Researcher: A histidine stands out in this site, lying with a second histidine among hydrophobic helix side chains. The target is a PRD domain-containing protein from Clostridium, possibly just one domain of it, and the binder is a nanobody.

Target sequence: MDLTLRLNILRDAGQIDDEIHGNLLKIIDIVKEKWGIELTEENGAMFITHMSIALKRIKENNIVEPMEDFLYEGLKKEKDFEKSEEMVNTFVQEISISIPEEEKSFIVMHLCTLLSL

Starting nanobody: QVQLVETGGGLVQAGGSLRLSCATSGFTPDVIHQGWYRQAPGKERELVASIILGRLKFYADSVKGRFTISRDNAKNTISLEMNSLKPDDTAVYYCNISDEENYGKKNWGQGTQVTVSS

A model of the two together, with the target as the first chain:
């Protein structure tokens, strides 16, 4: 299944709005253009679903609790941690929604997991 | 909404082993973290072992190489295998699971007492 189809279904069901939908399509394109990674349903569904929920939560001003220091220190030791941070920082510059630091940590977590597949 | 029941604690001599089990109930479709915590008398509760997104495993330095966290999705259980136990491992052990929306809003069970005698 195409991730674009997943995003269309989420929008049509009212789970995300047009702004979030457009931002997620940009992220998919950026990942392909800058890092050569084709996001598919198999490798990218968890990440895209997380991003959908996170961006909606951010727009609703629902603040997540910070990741525990123990967990974040563990993530820093993953081989893909620096690449994941670079990807998040790139996304932040290209999308219309401002991402708080607390949310960036969970996005890095999902990217580390995605990149380890 | 998620209920947690820890079992498997007990009294064991130093160098011994125990296996803790955590039965989870209630549906949590977006689980990101499954962990074991412990709290010794007069100390703060600390995270000792974690599973992230069902895949990445992290351990506190004090237990690395001795403790192993695992999960059984079919039985909705999380286990902590504890080997080479030391008196400093004496604590009440708690499991927990979290999604992102409720990460900081932990709901604790009664825990299971582990006592390691010298």
């Amino acid at each position: 299944m195409d991730l674009t189809l997943r995003l269309n279904i989420l929008r049509d069901a009212g789970q995300i709005d047009d702004e979030i939908h457009g931002n997620l399509l940009k992220i998919i394109d950026i990942v392909k253009e800058k890092w050569g990674i084709e996001l598919t349903e198999e490798n990218g569904a968890m990440f895209i679903t997380h991003m959908s929920i996170a961006l909606k939560r951010i727009k609703e001003n629902n603040i997540v609790e910070p990741m525990e220091d123990f967990l974040y220190e563990g993530l820093k030791k993953e081989k893909d941690f620096e690449k994941s941070e670079e990807m998040v920082n790139t996304f932040v510059q290209e999308i219309s929604i401002s991402i708080p630091e607390e949310e960036k940590s969970f996005i890095v977590m999902h990217l580390c997991t995605l990149l380890s597949l | 909404q998620v209920q947690l029941v820890e079992t498997g604690g007990g009294l064991v001599q130093a160098g011994g082993s125990l296996r803790l089990s955590c039965a989870t109930s209630g549906f949590t479709p977006d689980v990101i973290h499954q962990g074991w915590y412990r709290q010794a008398p007069g100390k703060e509760r600390e995270l000792v072992a974690s599973i992230i997104l069902g895949r990445l495993k992290f351990y506190a330095d004090s237990v690395k190489g001795r403790f192993t966290i695992s999960r059984d999705n079919a039985k909705n259980t999380i286990s902590l295998e504890m080997n080479s136990l030391k008196p400093d491992d004496t604590a009440v052990y708690y499991c927990n699971i979290s999604d992102e929306e409720n990460y900081g809003k932990k709901n604790w069970g009664q825990g299971t007492q582990v006592t390691v005698s010298s």

Modeller: The structures and binding effects here are all inferred by computation, not observed. Numbering runs sequentially along each chain, without an antibody scheme. Each mutant is compared with the reference, the best design so far.

Researcher: The first mutant combines I32M in CDR1 with F58I in CDR2. Binder I32 touches target F106 and M109, while F58 lies against target F70, G74 and L75.

Modeller: The modelled interaction gets stronger, and this mutant becomes the reference. Both new side chains keep the old partners. Binder L53 now reaches target M46, and binder D61 forms a salt bridge with target K77, though binder E100 loses its bridge to target R57. The new hydrophobic shapes may fit better, but neither substitution can take the credit alone.

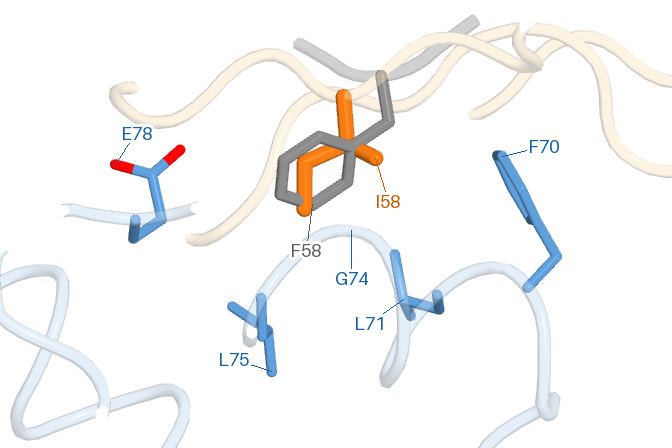
F58I near target F70, G74 and L75, with the old side chain gray, the new one orange and target residues blue. Dashes in these pictures mark polar contacts in a single prediction; only those that persist from model to model count as bonds in the text.

Researcher: What about M32I with I52Y? Binder M32 meets target F106 and M109, and I52 in CDR2 meets target L71 and M109.

Modeller: That is a predicted loss, so the reference stays. I32 makes no lasting contact, and Y52 keeps M109 but leaves L71. Isoleucine at 32 did reach the target in the starting design, so the bulky tyrosine may be displacing the loops.

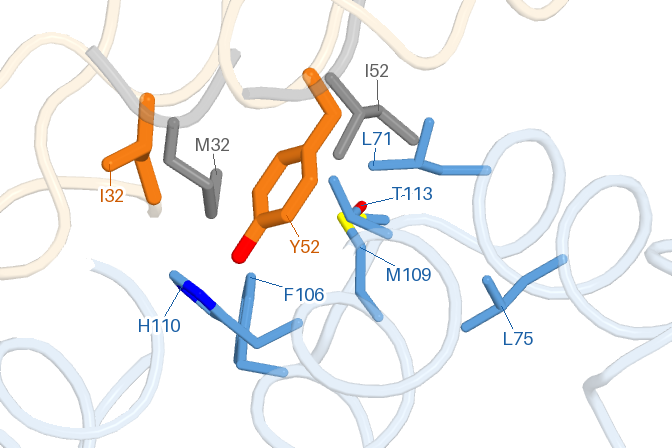
I52Y and M32I near target L71, F106 and M109.

Researcher: Binder S50, in CDR2, only grazes target F70 and L71. How does S50F fare?

Modeller: It is predicted to be very harmful and is dropped. No reliable pose emerges, so there are no new contacts to interpret. Possibly the space that holds a serine cannot take a ring.

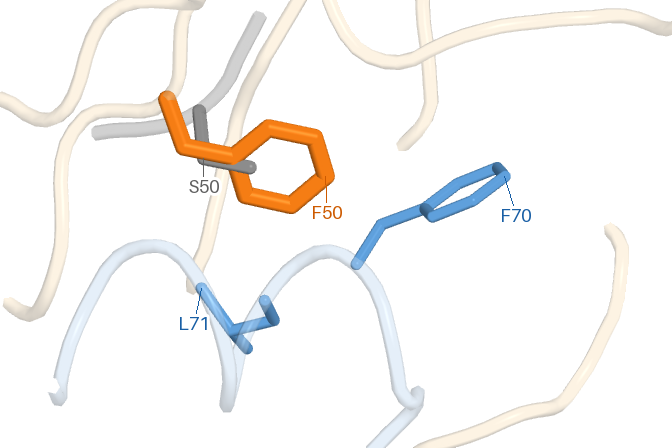
S50F beside target F70 and L71.

Researcher: In CDR3, take Y103P with K106Q. Binder Y103 touches target M67, E68 and F106 and hydrogen-bonds to E68. Binder K106 has no stable partner.

Modeller: The pair gives a large predicted gain and joins the reference. P103 rests against target R57, V64 and F106, while Q106 takes up contact with target E68. Binder E100 gains a backbone hydrogen bond with R57, and framework residues E44 and E46 reach target F70. Proline may brace the loop in a shape that seats the whole nanobody better, although the two substitutions are never separated.

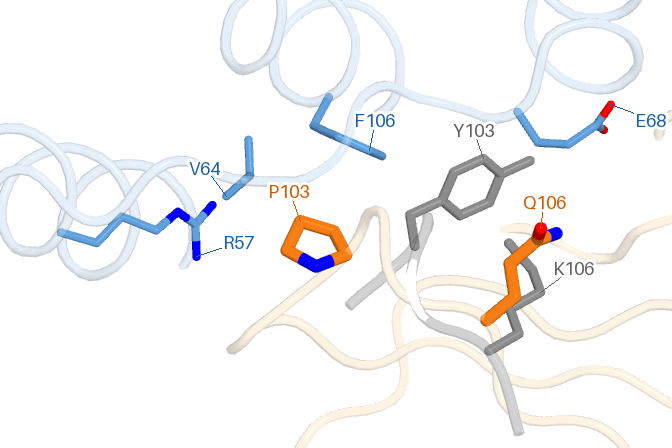
Y103P and K106Q near target R57, V64, E68 and F106, with the old binder laid onto the new pose.

Researcher: And L53M with R55P, in CDR2? Binder L53 contacts target M46, H110 and T113, and R55 lies along target T113 and L117.

Modeller: The modelled interaction gets much weaker, and neither is kept. M53 trades M46 for M109, P55 retains the arginine's partners, and binder I58 loses target L75. These modest shifts hardly explain the size of the loss, though proline could strain this turn.

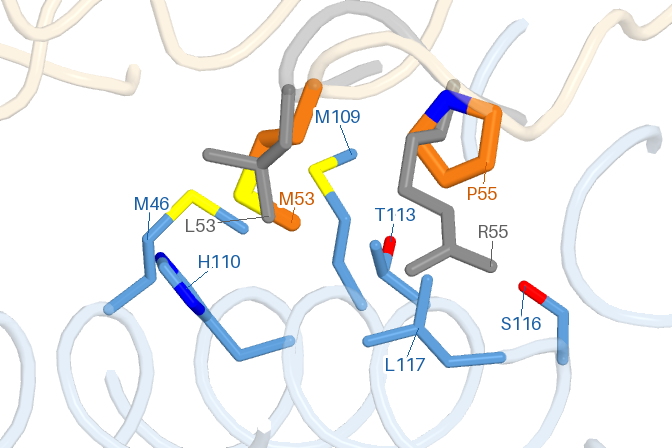
L53M and R55P near target M46, M109, H110, T113 and L117.

Researcher: Another CDR3 mutant carries E100Y and G104R. Binder E100 hydrogen-bonds to the target histidines H50 and H110 and has the backbone bond with R57. G104 just brushes target E65, P66 and F106.

Modeller: A large predicted loss rules it out. Y100 lies against target F106 and M109, where binder M32 loses its hold, and R104 finds no steady partner. Binder E101 picks up H50 and R57, but not H110. A carboxylate probably suits the histidines better than a ring, though the arginine may share the blame.

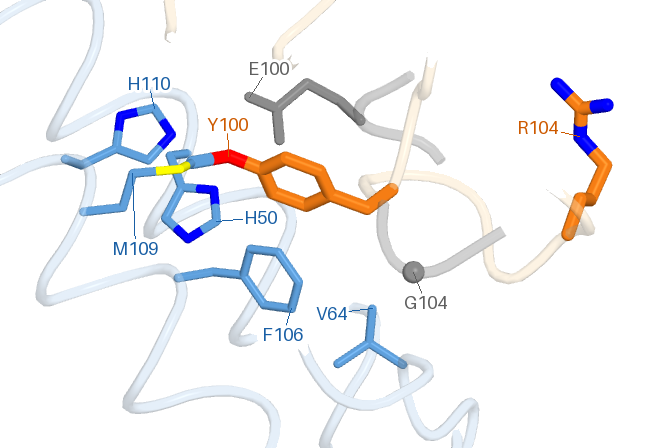
E100Y and G104R near target H50, F106, M109 and H110, with the old binder laid onto the new pose.

Researcher: Binder H33, in CDR1, touches target L71. What does H33F do?

Modeller: It is predicted to be harmful, so histidine stays. F33 keeps L71 and adds target M109, while binder E44 leaves target F70. The contacts offer no clear cause, but extra hydrophobic contact is evidently not enough.

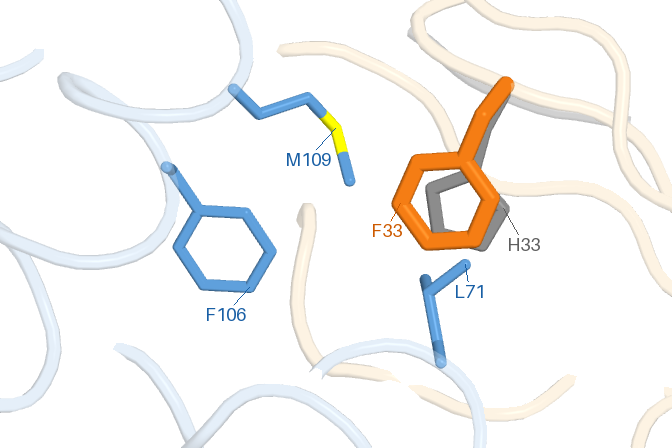
H33F near target L71, F106 and M109.

Researcher: What about G104L alone, replacing the glycine that skims target E65, P66 and F106?

Modeller: The modelled interaction weakens sharply, and glycine is retained. L104 touches E65, but binder Y37 loses its hydrogen bond to target E68, and binder E44 and E46 leave target F70. The loop may need glycine's small size or backbone freedom for the framework to sit close.

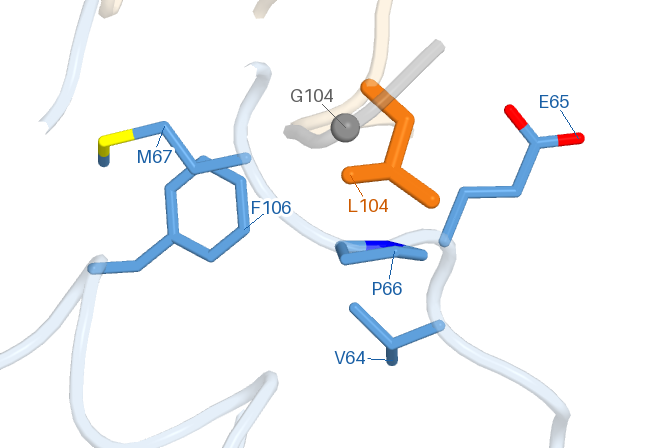
G104L beside target V64, E65, P66 and F106.

Researcher: Binder L56, in CDR2, rests on target E78 and C112. How about L56E?

Modeller: The predicted loss is large, leaving the reference unchanged. E56 gives up that packing and puts its negative charge near E78. Repulsion and lost hydrophobic contact are the likely causes.

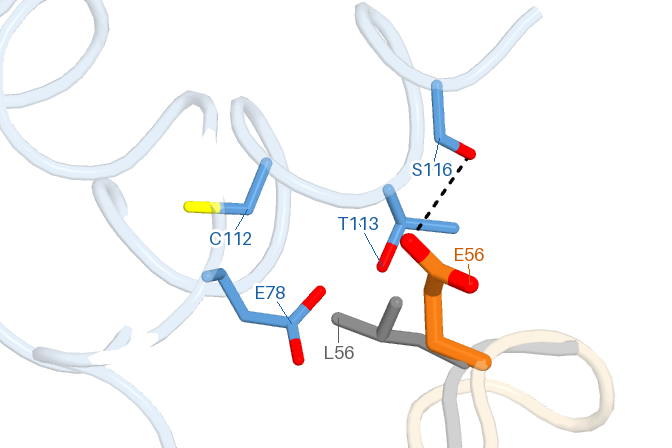
L56E near target E78 and C112.

Researcher: Then consider L56I with P103R. The leucine has those same partners, and binder P103 contacts target R57, V64 and F106.

Modeller: Together they are predicted to be very harmful and are discarded. I56 still meets E78 and C112, but R103 has no stable contact, and binder E44 and E46 lose target F70. Arginine is the likelier culprit, since it removes the proline's packing and brings positive charge toward R57, but isoleucine is not cleared.

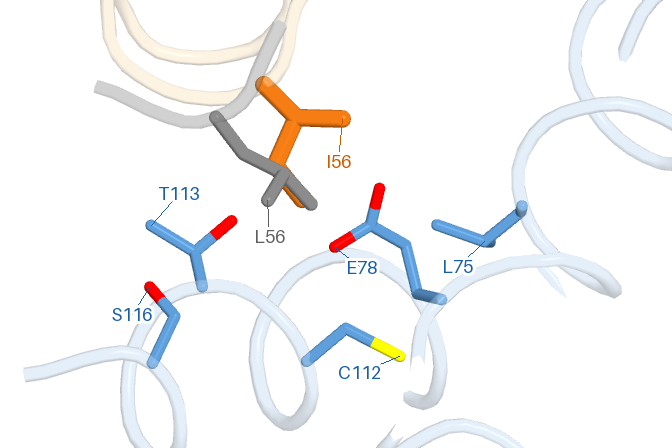
L56I near target L75, E78 and C112.

Researcher: Next is L53I with G104Y. Binder L53 sits against target M46, H110 and T113, and G104 lightly meets target E65, P66 and F106.

Modeller: This mutant's modelled interaction is far weaker, so it is set aside. I53 keeps the leucine's partners, and Y104 reaches target L71 and F106. Binder E44 and E46 again leave target F70, as with G104L, suggesting that bulk at 104 shifts the nanobody.

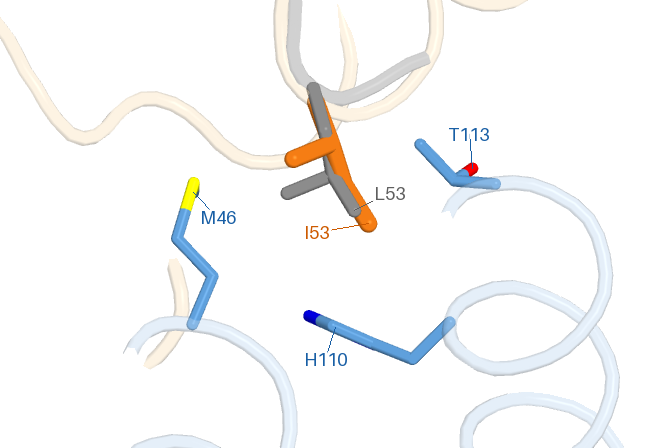
L53I near target M46, H110 and T113.

Researcher: S50G and E100D both shorten a side chain. Binder S50 now grazes only target L71, while E100 bonds with target H50, H110 and R57.

Modeller: They bring a large predicted loss and are not adopted. G50 has no lasting contact. D100 still hydrogen-bonds to the histidines, but the backbone bond with R57 goes, and binder Y37 loses target E68. The shorter acid may pull the loop out of place, or losing the serine may matter.

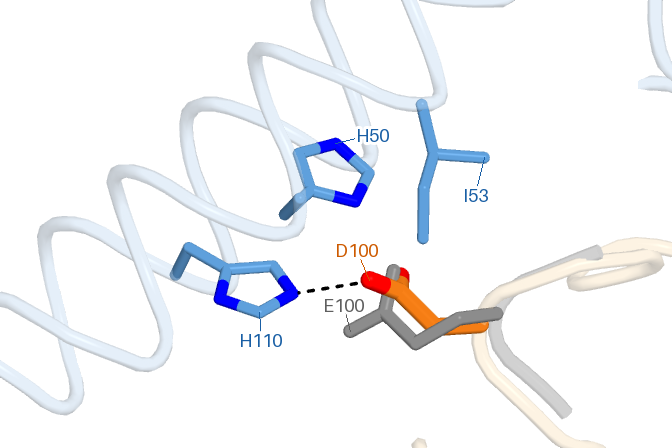
E100D near target H50, I53 and H110.

Researcher: What if E100A accompanies G104N? These replace the glutamate at the target histidines and the glycine beside target E65, P66 and F106.

Modeller: The modelled interaction gets much weaker, and the reference stands. A100 holds nothing steadily, while N104 touches E65. Alanine cannot supply the side-chain hydrogen bonds, which plausibly costs a lot, but replacing the glycine may contribute too.

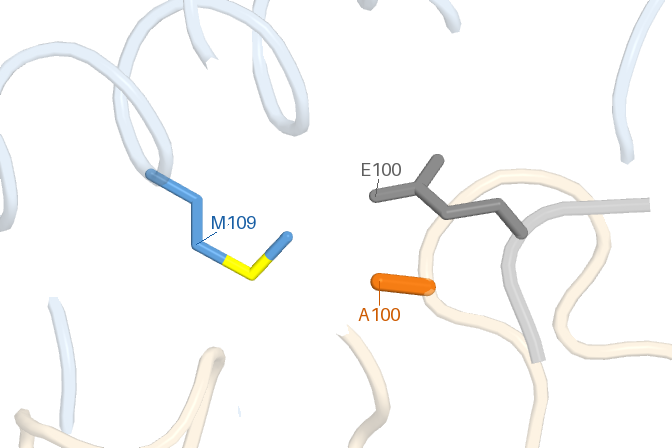
E100A with target M109, with the old binder laid onto the new pose.

Researcher: Now pair L53I with G104D. The leucine again starts against target M46, H110 and T113, and the glycine near target E65, P66 and F106.

Modeller: It is a predicted loss and is not kept, though it is milder than L53I with G104Y. I53 adds target M109. D104 touches target V64, E65 and F106 and hydrogen-bonds to the E65 backbone, while binder Q106 loses target E68. That bond and the smaller size may make aspartate less disruptive than tyrosine.

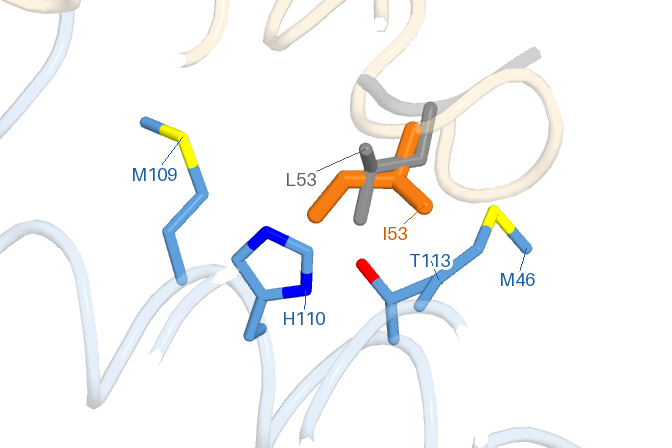
L53I near target M46, M109, H110 and T113.

Researcher: Binder I52 touches target M109 in the current reference. What happens with I52L?

Modeller: It is predicted to be helpful and enters the reference. L52 still meets M109. Around it, binder M32 gains target H110, L53 gains M109, and I58 trades target L75 for E78. Moving the branch one carbon away from the backbone may let these neighbours settle better.

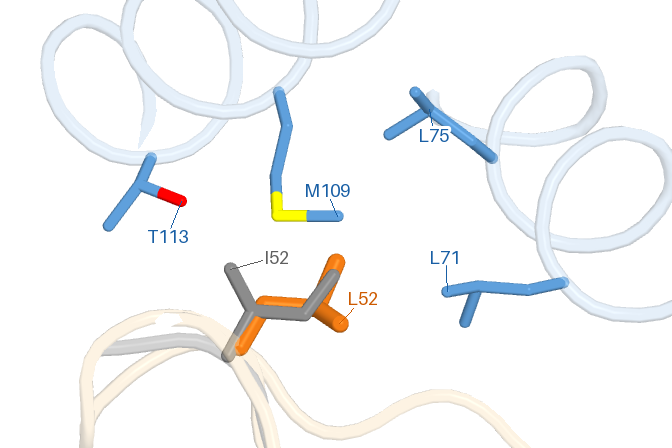
I52L near target L71, L75, M109 and T113.

Researcher: And R55I with G104L? Binder R55 runs along target T113 and L117, and G104 still skirts target E65, P66 and F106.

Modeller: The modelled interaction falls off steeply, so both are dropped. I55 adds target M46 and L104 meets target M67 and F106, but binder M32, E44 and Q106 lose target H110, F70 and E68 respectively. G104L alone already gives a large predicted loss, so this says little about R55I.

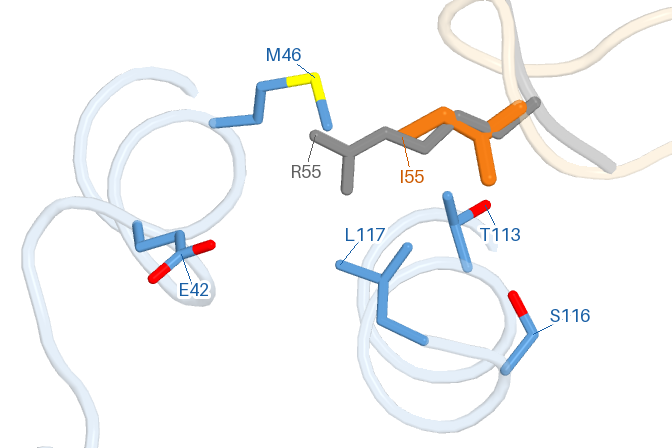
R55I near target M46, T113 and L117.

Researcher: How does L52Y with L53P compare? Binder L52 touches target M109, and L53 spans target M46, M109, H110 and T113.

Modeller: The combination is predicted to be very harmful and is rejected. Y52 keeps M109, but P53 retains only M46, and binder R55 loses T113. Proline probably lacks the reach to cover this helix face, and tyrosine may crowd it.

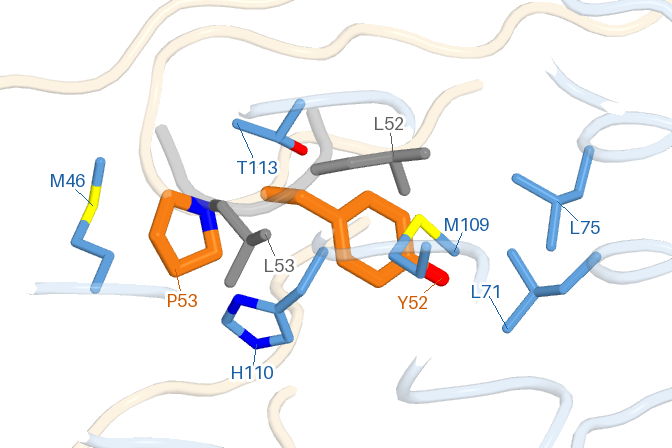
L53P and L52Y near target M46, M109, H110 and T113.

Researcher: Which design is best overall?

Modeller: The one carrying I32M, I52L, F58I, Y103P and K106Q. Its modelled interaction is far stronger than the starting design's, and its interface is predicted with confidence.

Final nanobody: QVQLVETGGGLVQAGGSLRLSCATSGFTPDVMHQGWYRQAPGKERELVASILLGRLKIYADSVKGRFTISRDNAKNTISLEMNSLKPDDTAVYYCNISDEENPGKQNWGQGTQVTVSS

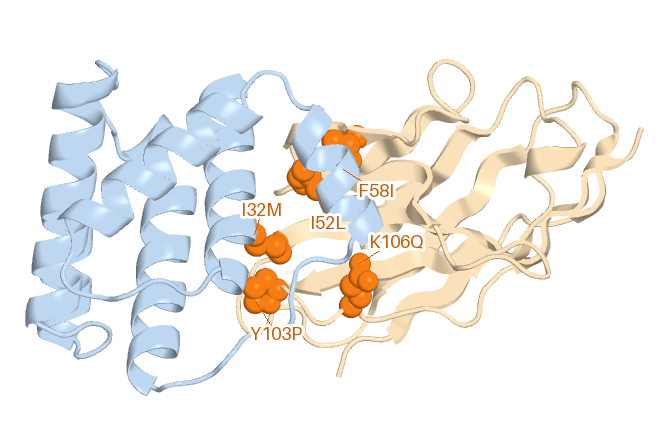
The whole final complex, with the target pale blue, the binder pale orange and side chains that differ from the start as orange spheres.

Researcher: So what does this target want from a binder?

Modeller: The predictions favor aliphatic side chains across target M46, F106, M109 and T113, supplied by binder M32, L52 and L53. Binder L56 and I58 extend that cover to target C112, G74 and E78. The target histidines H50 and H110 appear best served by glutamate at binder 100, although it is never changed alone. In the same loop, the favored arrangement has proline at 103, glycine at 104 and glutamine at 106. The framework contributes too, with binder Y37 bonding to target E68, D61 pairing with K77, and E44, E46 and L47 lying against F70.

The clearest things to avoid, each predicted to be harmful by itself, are phenylalanine at binder 33 or 50, glutamate at 56 and leucine at 104. Other replacements for G104, tyrosine at 52 and proline at 53 or 55 are disfavored less certainly, since they appear only in paired substitutions.